The target is a transcriptional regulator. The site on it is a patch of helices and loops, approached here by a helical minibinder of 70 residues.

Target sequence: MTIPRLLIVDDDSEMRMMMVTYFQRHGFIAHPATSEAEINAHLAENRVDLILLDVMLADENGIEICARLRSEEDVPIILVSALSADHQRMAGYEVGADDYIAKPFNPELLIARVKAVLRRVRRSPSLSYRRATSVWRFGGWRYDGKRDEVIAPDGYQVMLSSRETALLKVLLANPHIPLTREEIAAALSDHPETDAGGRAIDVLVGRLRSKIERNPKAPQMLRTERGTGYVFACDVTREET

Starting binder: MTANEKIKAIINRIIGYNFRLHEYLELQEESGEDKYSEEIKSLREKLEESIAELKEAYRKNGLEEYIKHL

In silico complex, binder last:
């Protein structure tokens, strides 16, 4: 299980940073944004698992932003609003928001709602699995999520073991994000009892490199991040066929 | 300062008190002592006062429908 990545969108700087700090203390990666432009800039470069979106941004309406995001992204969205009339709540759900939280809120409620939405998305595979079952493109390669097939740039299928395929899927879900050996091991399945987990990850990374890197000794896509672990330093795009 | 700006400021103050209260409650639970009981009591009183202030601001500005959600 990867650490959830939140995007916190509020135009009040103190409120925004207070929420970011709070979520980071409670086991999340959290990033701030103030506007639709900043949301889009962040999404272009980063994986986001959930957006907390204030309805009342300076010159923007969070419900309208949610509607536009929903047409292009399937990331979960929770709307947050100071004026939580029933008609505004209904409008939020009609545009595809996953939850709606009235201000003022209690921080325990905020965490609980975020966790509930994340849990619900994972139990409803049609939202989460569109990314997992799509064709993924990386460095001229293709991964067909429906068939578990990996296709080289020259068009030939390359055979990966089940664990090599699982590692690739973790990397494709987290492009440009350094992952520790412990994070990778957790994502591949629960192996908390094995002290060789870190060394086993190194071996697995080496095997994957030998199959997808032009020069495994000078990797371009699956790079070592010293002091941290590994990073998939490769742009990853998806499409539905 | 506009009515919307005043309401937003009160809301932000309430949220700030909620975060501080939650932080003190966590510290007290971790310590196993009633070390922060006076801070917790003070924050609860400030919250009650600020919520009353918010309700009055809603009434004054024709926003009574929002009071029932507090």
């Amino acid at each position: 299980m990867t650490i959830p990545r939140l995007l916190i969108v509020d135009d009040d700087s103190e409120m925004r940073m207070m929420m970011v700090t709070y979520f980071q203390r409670h086991g999340f990666i959290a990033h701030p944004a103030t506007s639709e432009a900043e949301i889009n800039a962040h999404l272009a470069e980063n994986r986001v698992d959930l957006i907390l979106l204030d309805v009342m941004l300076a010159d923007e309406n969070g419900i309208e932003i949610c509607a536009r995001l929903r047409s292009e992204e399937d990331v979960p969205i929770i709307l947050v609003s100071a004026l939580s009339a029933d008609h505004q709540r209904m409008a939020g759900y009609e545009v595809g928001a996953d939850d709606y939280i009235a201000k003022p809120f209690n921080p325990e409620l905020l965490i609980a709602r975020v966790k509930a939405v994340l849990r619900r998305v994972r139990r409803s595979p049609s939202l989460s699995y569109r990314r997992a079952t799509s064709v993924w493109r990386f460095g001229g390669w293709r991964y067909d999520g429906k068939r578990d097939e990996v296709i080289a740039p020259d068009g030939y299928q390359v055979m990966l073991s089940s664990r090599e395929t699982a590692l690739l899927k973790v990397l494709l879900a987290n492009p440009h994000i350094p992952l520790t050996r412990e994070e990778i091991a957790a994502a591949l399945s629960d192996h908390p009892e094995t002290d060789a987990g870190g060394r086993a990850i190194d071996v697995l990374v080496g095997r994957l490199r030998s199959k997808i890197e032009r020069n495994p000794k000078a990797p371009q896509m699956l790079r070592t991040e010293r002091g941290t672990g590994y990073v998939f330093a490769c742009d990853v795009t998806r499409e539905e066929t | 300062m506009t009515a919307n700006e005043k309401i937003k400021a009160i809301i932000n103050r309430i949220i700030g008190y909620n975060f501080r209260l939650h932080e003190y409650l966590e510290l007290q639970e971790e310590s196993g002592e009633d070390k922060y009981s006076e801070e917790i009591k003070s924050l609860r009183e400030k919250l009650e006062e600020s919520i009353a202030e918010l309700k009055e601001a809603y009434r004054k500005n024709g926003l009574e429908e929002y009071i029932k959600h507090l």

The site includes a helical surface bearing Glu14, Met15, Met18 and Tyr22, a loop from Lys103 to Asn106, and the stretch from Ala82 to Asp86. All structures and changes in binding described here are predictions, and none has been measured. Each step mutates the parent, meaning the best binder so far.

Problem 1. Binder Gly16, in helix 1, only grazes target Met18, and His69, in helix 3, just reaches target Ser84 and Asp86. What do G16F and H69N do?

Solution. Predicted affinity increases, and this design becomes the parent. Phe16 lies against the target's Glu14, Met15 and Met18, while Asn69 hydrogen-bonds to the backbone of its Ser84. Either could help: the ring covers nonpolar surface that glycine cannot reach, and the amide finds a polar partner.

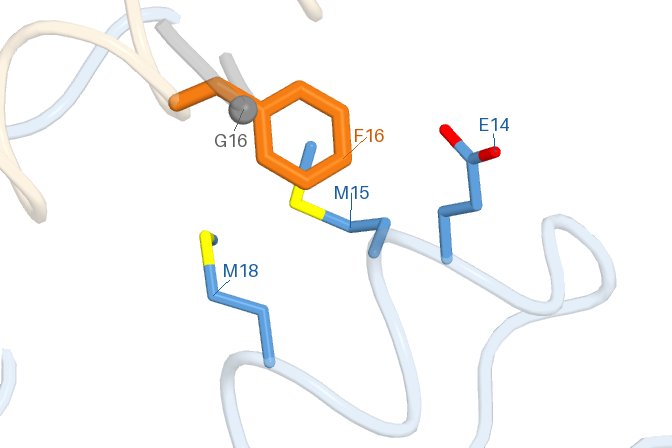
G16F beside target Glu14, Met15 and Met18, with the old side chain gray, the new one orange and target residues blue. In every panel, a dashed line is a polar contact in that particular model; only those that persist from model to model count as bonds in the text.

Problem 2. Ile14 in helix 1 rests on target Pro104, and Tyr66 in helix 3 covers target Leu83, Ser84 and Ala85. How does I14V with Y66F compare?

Solution. It ranks lower. Val14 still meets the proline, but Phe66 keeps only Leu83, and binder Asn18 loses its hydrogen bond to the target's Phe105 backbone. Trimming both side chains probably loosens the fit.

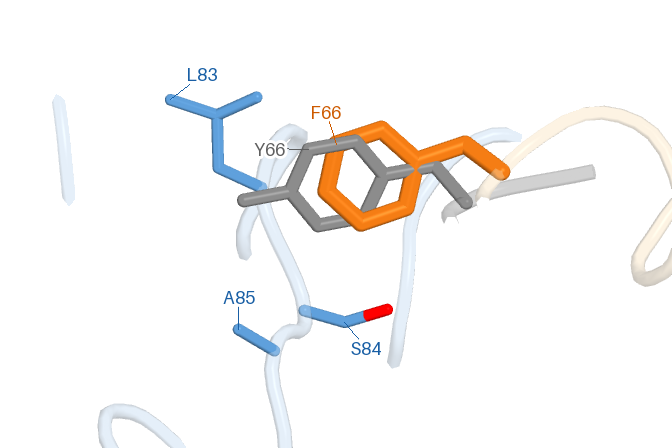
Y66F with target Leu83, Ser84 and Ala85.

Problem 3. F16L replaces the ring on target Glu14, Met15 and Met18. Y58T alters a helix 2 residue that brushes target Ala82 and Leu83. What follows?

Solution. The modelled interaction gets weaker. Leu16 reaches the same three residues, Thr58 has no lasting contact, and binder Tyr66 slips off target Ser84. Leucine may cover the methionines less fully than a ring, or the loss of bulk at 58 may be responsible.

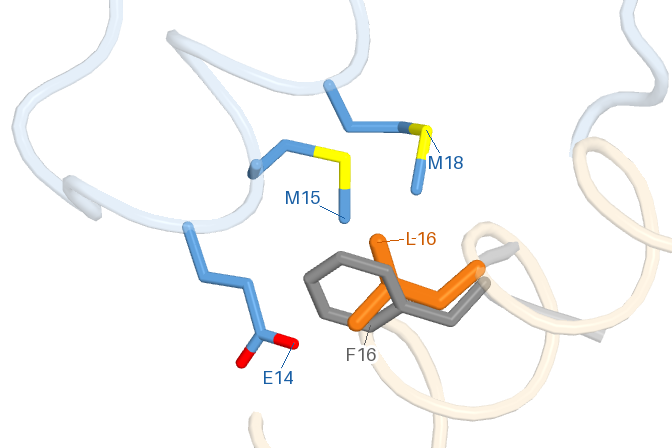
F16L with target Glu14, Met15 and Met18.

Problem 4. In helix 1, Lys8 forms a salt bridge with target Asp11, while Asn12 hydrogen-bonds to target Asp12 and touches Met15. What is the effect of K8L and N12K?

Solution. The pair is expected to enhance affinity and is carried forward. Leu8 gives up the salt bridge and sits lightly by target Met56 and Ala82. Lys12 pairs with both Asp12 and Glu14 while retaining the Met15 contact. The positive charge seems better placed at 12, although neither mutation is tested alone.

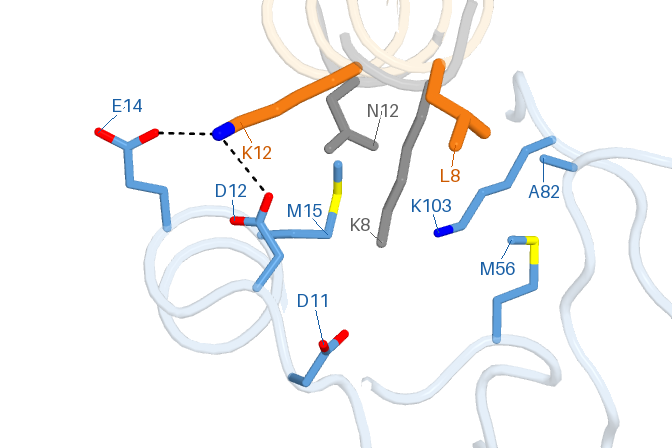
N12K and K8L among target Asp11, Asp12, Glu14, Met15, Met56 and Ala82.

Problem 5. Ile15 in helix 1 nestles among target Met15, Lys103, Pro104 and Phe105. Further along, Glu23 forms a salt bridge with target Arg25. Where do I15N and E23M leave the design?

Solution. Its rank is essentially unchanged, so the parent stays. Asn15 loses Lys103 but hydrogen-bonds to the Phe105 backbone, and Met23 trades the salt bridge for packing against target Tyr22 and Arg25. Gains and losses plausibly cancel.

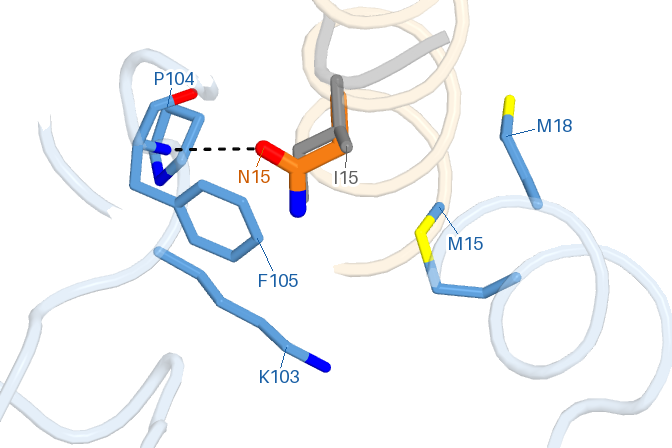
I15N with target Met15, Lys103, Pro104 and Phe105.

Problem 6. Phe19 in helix 1 contacts target Met18, Tyr22, Phe105 and Pro107, and Ile14 contacts target Pro104. What happens with I14L and F19M?

Solution. Predicted affinity decreases. Both new side chains keep those partners, but binder Phe16 pulls away from target Glu14 and Met15, and the hydrogen bond from binder Asn18 disappears. The altered shapes may seat helix 1 less well, with flexible methionine a poor stand-in for a ring among aromatic neighbours.

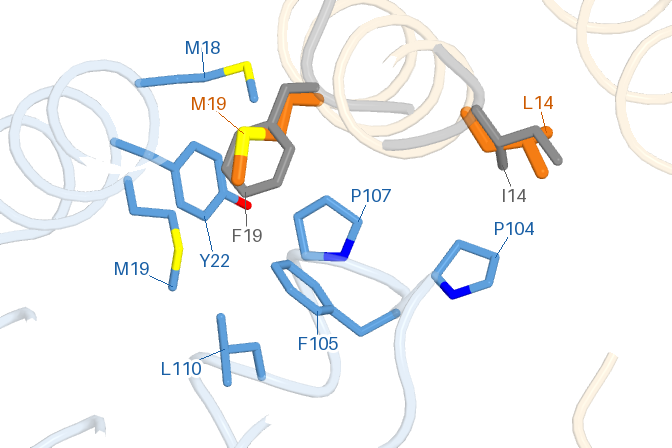
F19M and I14L with target Met18, Tyr22, Pro104, Phe105 and Pro107.

Problem 7. I14Y enlarges the residue on target Pro104, and Y58W enlarges one that skims target Ala82. How does the binder respond?

Solution. It ranks below the parent, and its pose shifts. Tyr14 now touches target Met18, Trp58 grazes target Thr21, and binder Asn18 and His22 lose contacts. The larger rings probably cannot be accommodated in the original orientation.

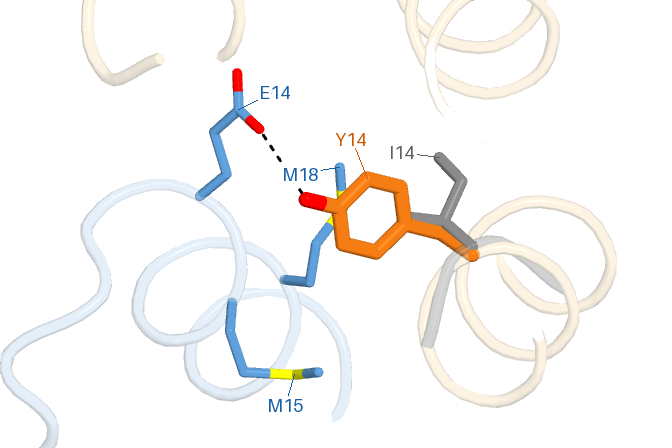
I14Y with target Glu14, Met15 and Met18, the old binder superimposed on the new pose.

Problem 8. Ile11 in helix 1 lies on target Lys103 and Pro104, and Phe16 on target Glu14, Met15 and Met18. What comes of I11R with F16L?

Solution. Predicted affinity decreases sharply, and the binder cannot be placed reliably, so its new contacts are unknown. F16L accompanied a smaller decline in step 3, which casts suspicion on Arg11. It would bring a long, positive side chain close to the target's lysine.

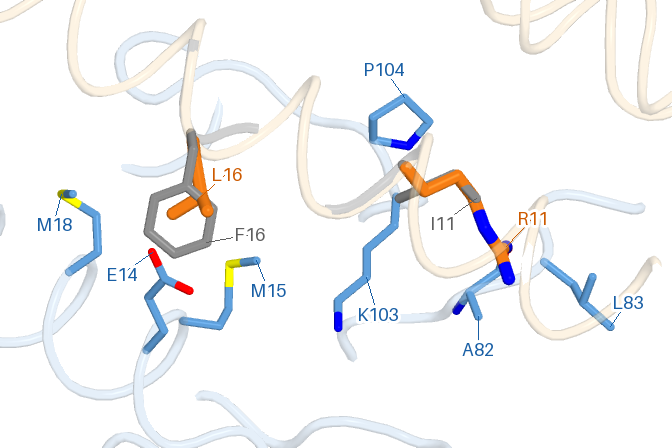
I11R and F16L with target Glu14, Met15, Met18, Lys103 and Pro104.

Problem 9. Ile15 touches target Met15 and Lys103 through Phe105, while Leu70, at the binder's C-terminus, touches target Pro104. How do I15V and L70F fare?

Solution. They are expected to reduce affinity. Both positions keep their partners, yet binder Asn18 leaves target Asn106 and binder His22 leaves target Tyr22. Changing side-chain sizes around Pro104 may disturb packing further along helix 1.

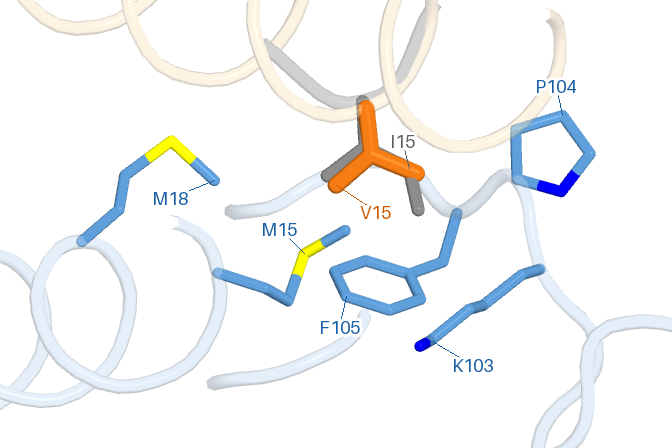
I15V with target Met15, Lys103, Pro104 and Phe105.

Problem 10. Asn18 in helix 1 hydrogen-bonds to the target's Phe105 backbone and leans on Asn106. Ile67 in helix 3 has no stable target contact. What do N18H and I67L bring?

Solution. The modelled interaction gets stronger, giving a new parent. His18 keeps Asn106 without the hydrogen bond, so losing that bond need not explain the earlier declines. Leu67 stays off the target, but binder Lys68 gains a salt bridge to target Asp86, and binder Asn69 reaches target Ala102. Helix 3 may sit better, though both contacts also appeared in step 6 and cannot be the whole explanation.

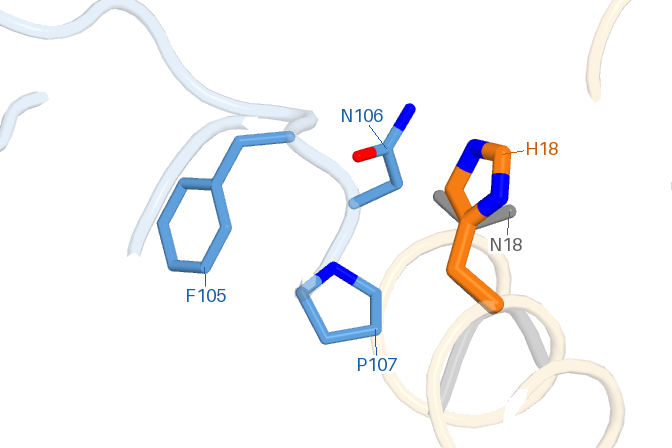
N18H with target Phe105, Asn106 and Pro107.

Problem 11. Neither Ser31 in helix 1 nor Glu45 in helix 2 consistently touches the target. What is the result of S31A and E45K?

Solution. The design ranks far lower. Neither new residue engages the target, and the contacts offer no explanation. An effect on the binder's own fold or charge balance is possible.

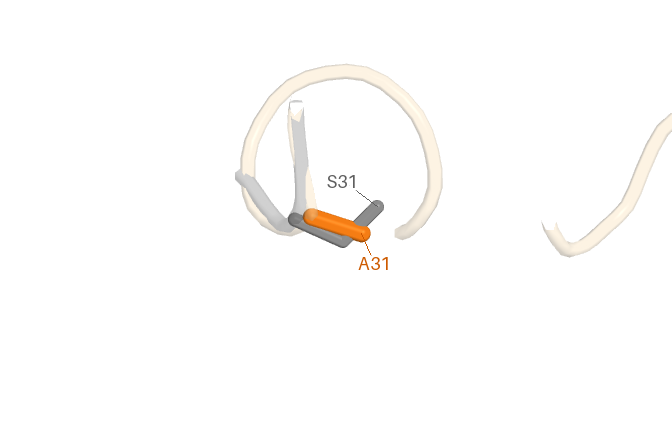
S31A with the old binder superimposed on the new pose and no target residue near enough to draw.

Problem 12. Ile15 sits between target Met15 and the Lys103 to Phe105 segment, and Glu26 in helix 1 hydrogen-bonds to target His26. What do I15F and E26T change?

Solution. The modelled interaction gets much weaker. Phe15 leaves Lys103 and Pro104 for target Met18 and Met19, and Thr26 loses His26. Binder Phe16 also loses target Met15, and binder Phe19 loses target Phe105. The new ring probably crowds its neighbours, and the missing hydrogen bond may add to the cost.

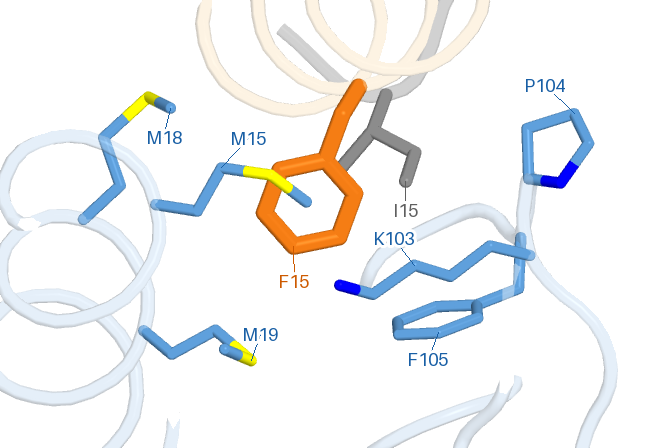
I15F with target Met15, Met18, Met19, Lys103, Pro104 and Phe105.

Problem 13. In this parent, Tyr66 covers target Leu83, Ser84 and Ala85 and hydrogen-bonds to Gln88. Ile14 remains on target Pro104. How does I14V with Y66W perform?

Solution. Predicted affinity decreases. Val14 keeps the proline, but Trp66 loses Ala85 and the Gln88 bond. Tyrosine's shape and hydroxyl may suit this partly polar stretch best. However, both replacements at 66 come with I14V, which could itself explain the declines.

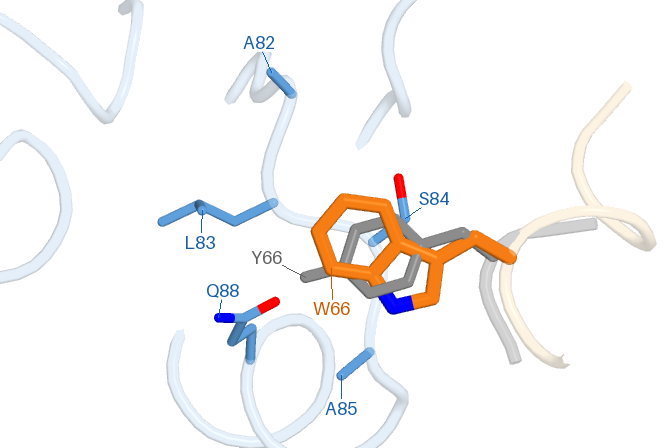
Y66W with target Leu83, Ser84, Ala85 and Gln88.

Problem 14. Phe16 covers target Glu14, Met15 and Met18, and Phe19 contacts target Met18, Tyr22, Phe105 and Pro107. What follows from F16G and F19M?

Solution. These mutations are expected to reduce affinity greatly. The pose shifts: Gly16 has no steady partner, Met19 moves toward target Met15, Lys103 and Pro104, and binder His18 and His22 lose contacts. F19M came with a milder decline in step 6, suggesting that the ring at 16 helps hold helix 1 in place.

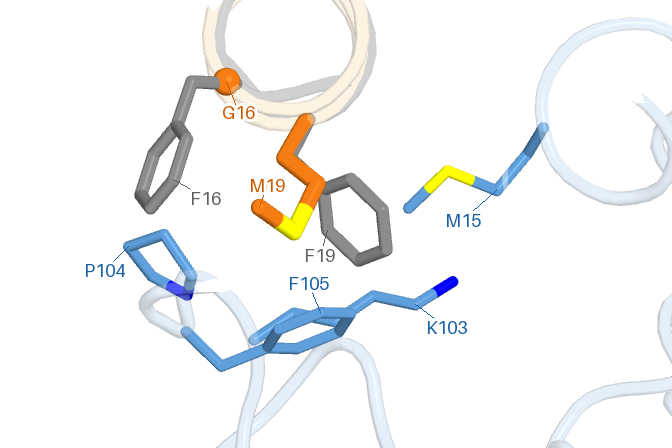
F19M and F16G with target Met15, Lys103, Pro104 and Phe105, the old binder superimposed on the new pose.

Problem 15. Lys68 in helix 3 forms a salt bridge with target Asp86, and Leu70 rests on target Pro104. What is the outcome of K68V and L70F?

Solution. The design ranks far below the parent. Phe70 still meets the proline, but Val68 loses the salt bridge, while binder Tyr66 and Asn69 release target Ala85 and Ala102, respectively. Valine is uncharged and poorly suited to helices, so it may loosen helix 3. L70F, also present in step 9, may contribute.

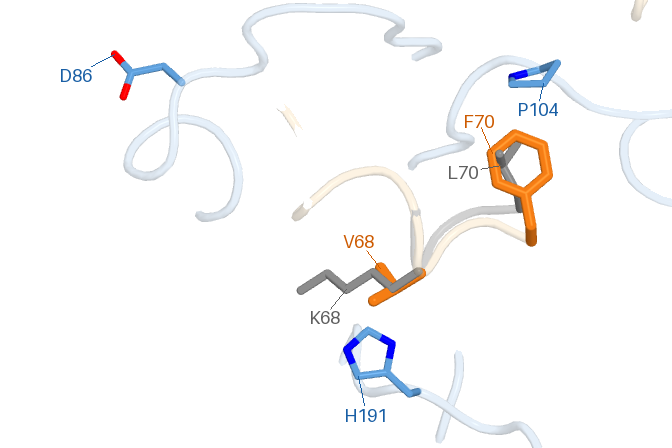
L70F and K68V with target Asp86, Pro104 and His191.

The best design comes from step 10 and carries K8L, N12K, G16F, N18H, I67L and H69N. It ranks far higher than the starting binder, and its interface is predicted with confidence.

Final binder: MTANEKILAIIKRIIFYHFRLHEYLELQEESGEDKYSEEIKSLREKLEESIAELKEAYRKNGLEEYLKNL

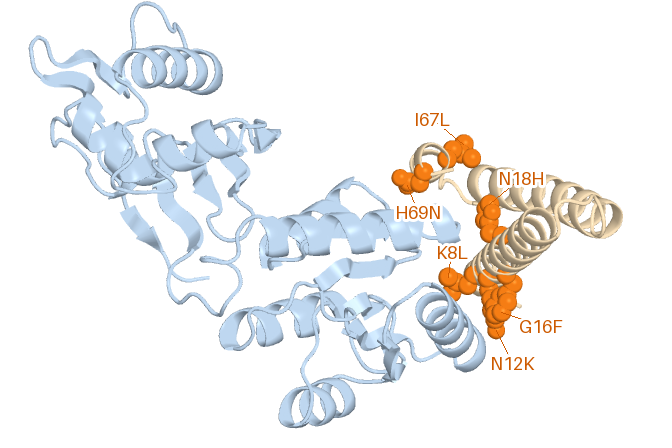
The final complex, with the target pale blue, the binder pale orange and side chains that differ from the start shown as orange spheres.

The predictions favor a binder whose first helix carries most of the interface. Phenylalanines at 16 and 19 cover the target's Met15, Met18, Tyr22 and Phe105. Medium-sized aliphatic residues at 11, 14, 15 and 70 surround target Pro104, although asparagine at 15 is tolerated alongside E23M. Leucine at 8 and histidine at 18 complete this face.

At the polar edges, the favored binder residues are Lys12 for target Asp12 and Glu14, Glu26 for His26, Tyr66 for Gln88, Lys68 for Asp86 and Asn69 for Ser84. The predictions argue against large rings at 14, 15 or 70, arginine at 11, and removing the rings at 16 and 19. Even residues away from the target, such as 31 and 45, call for caution. Because every step pairs two mutations, each single-position preference remains an inference.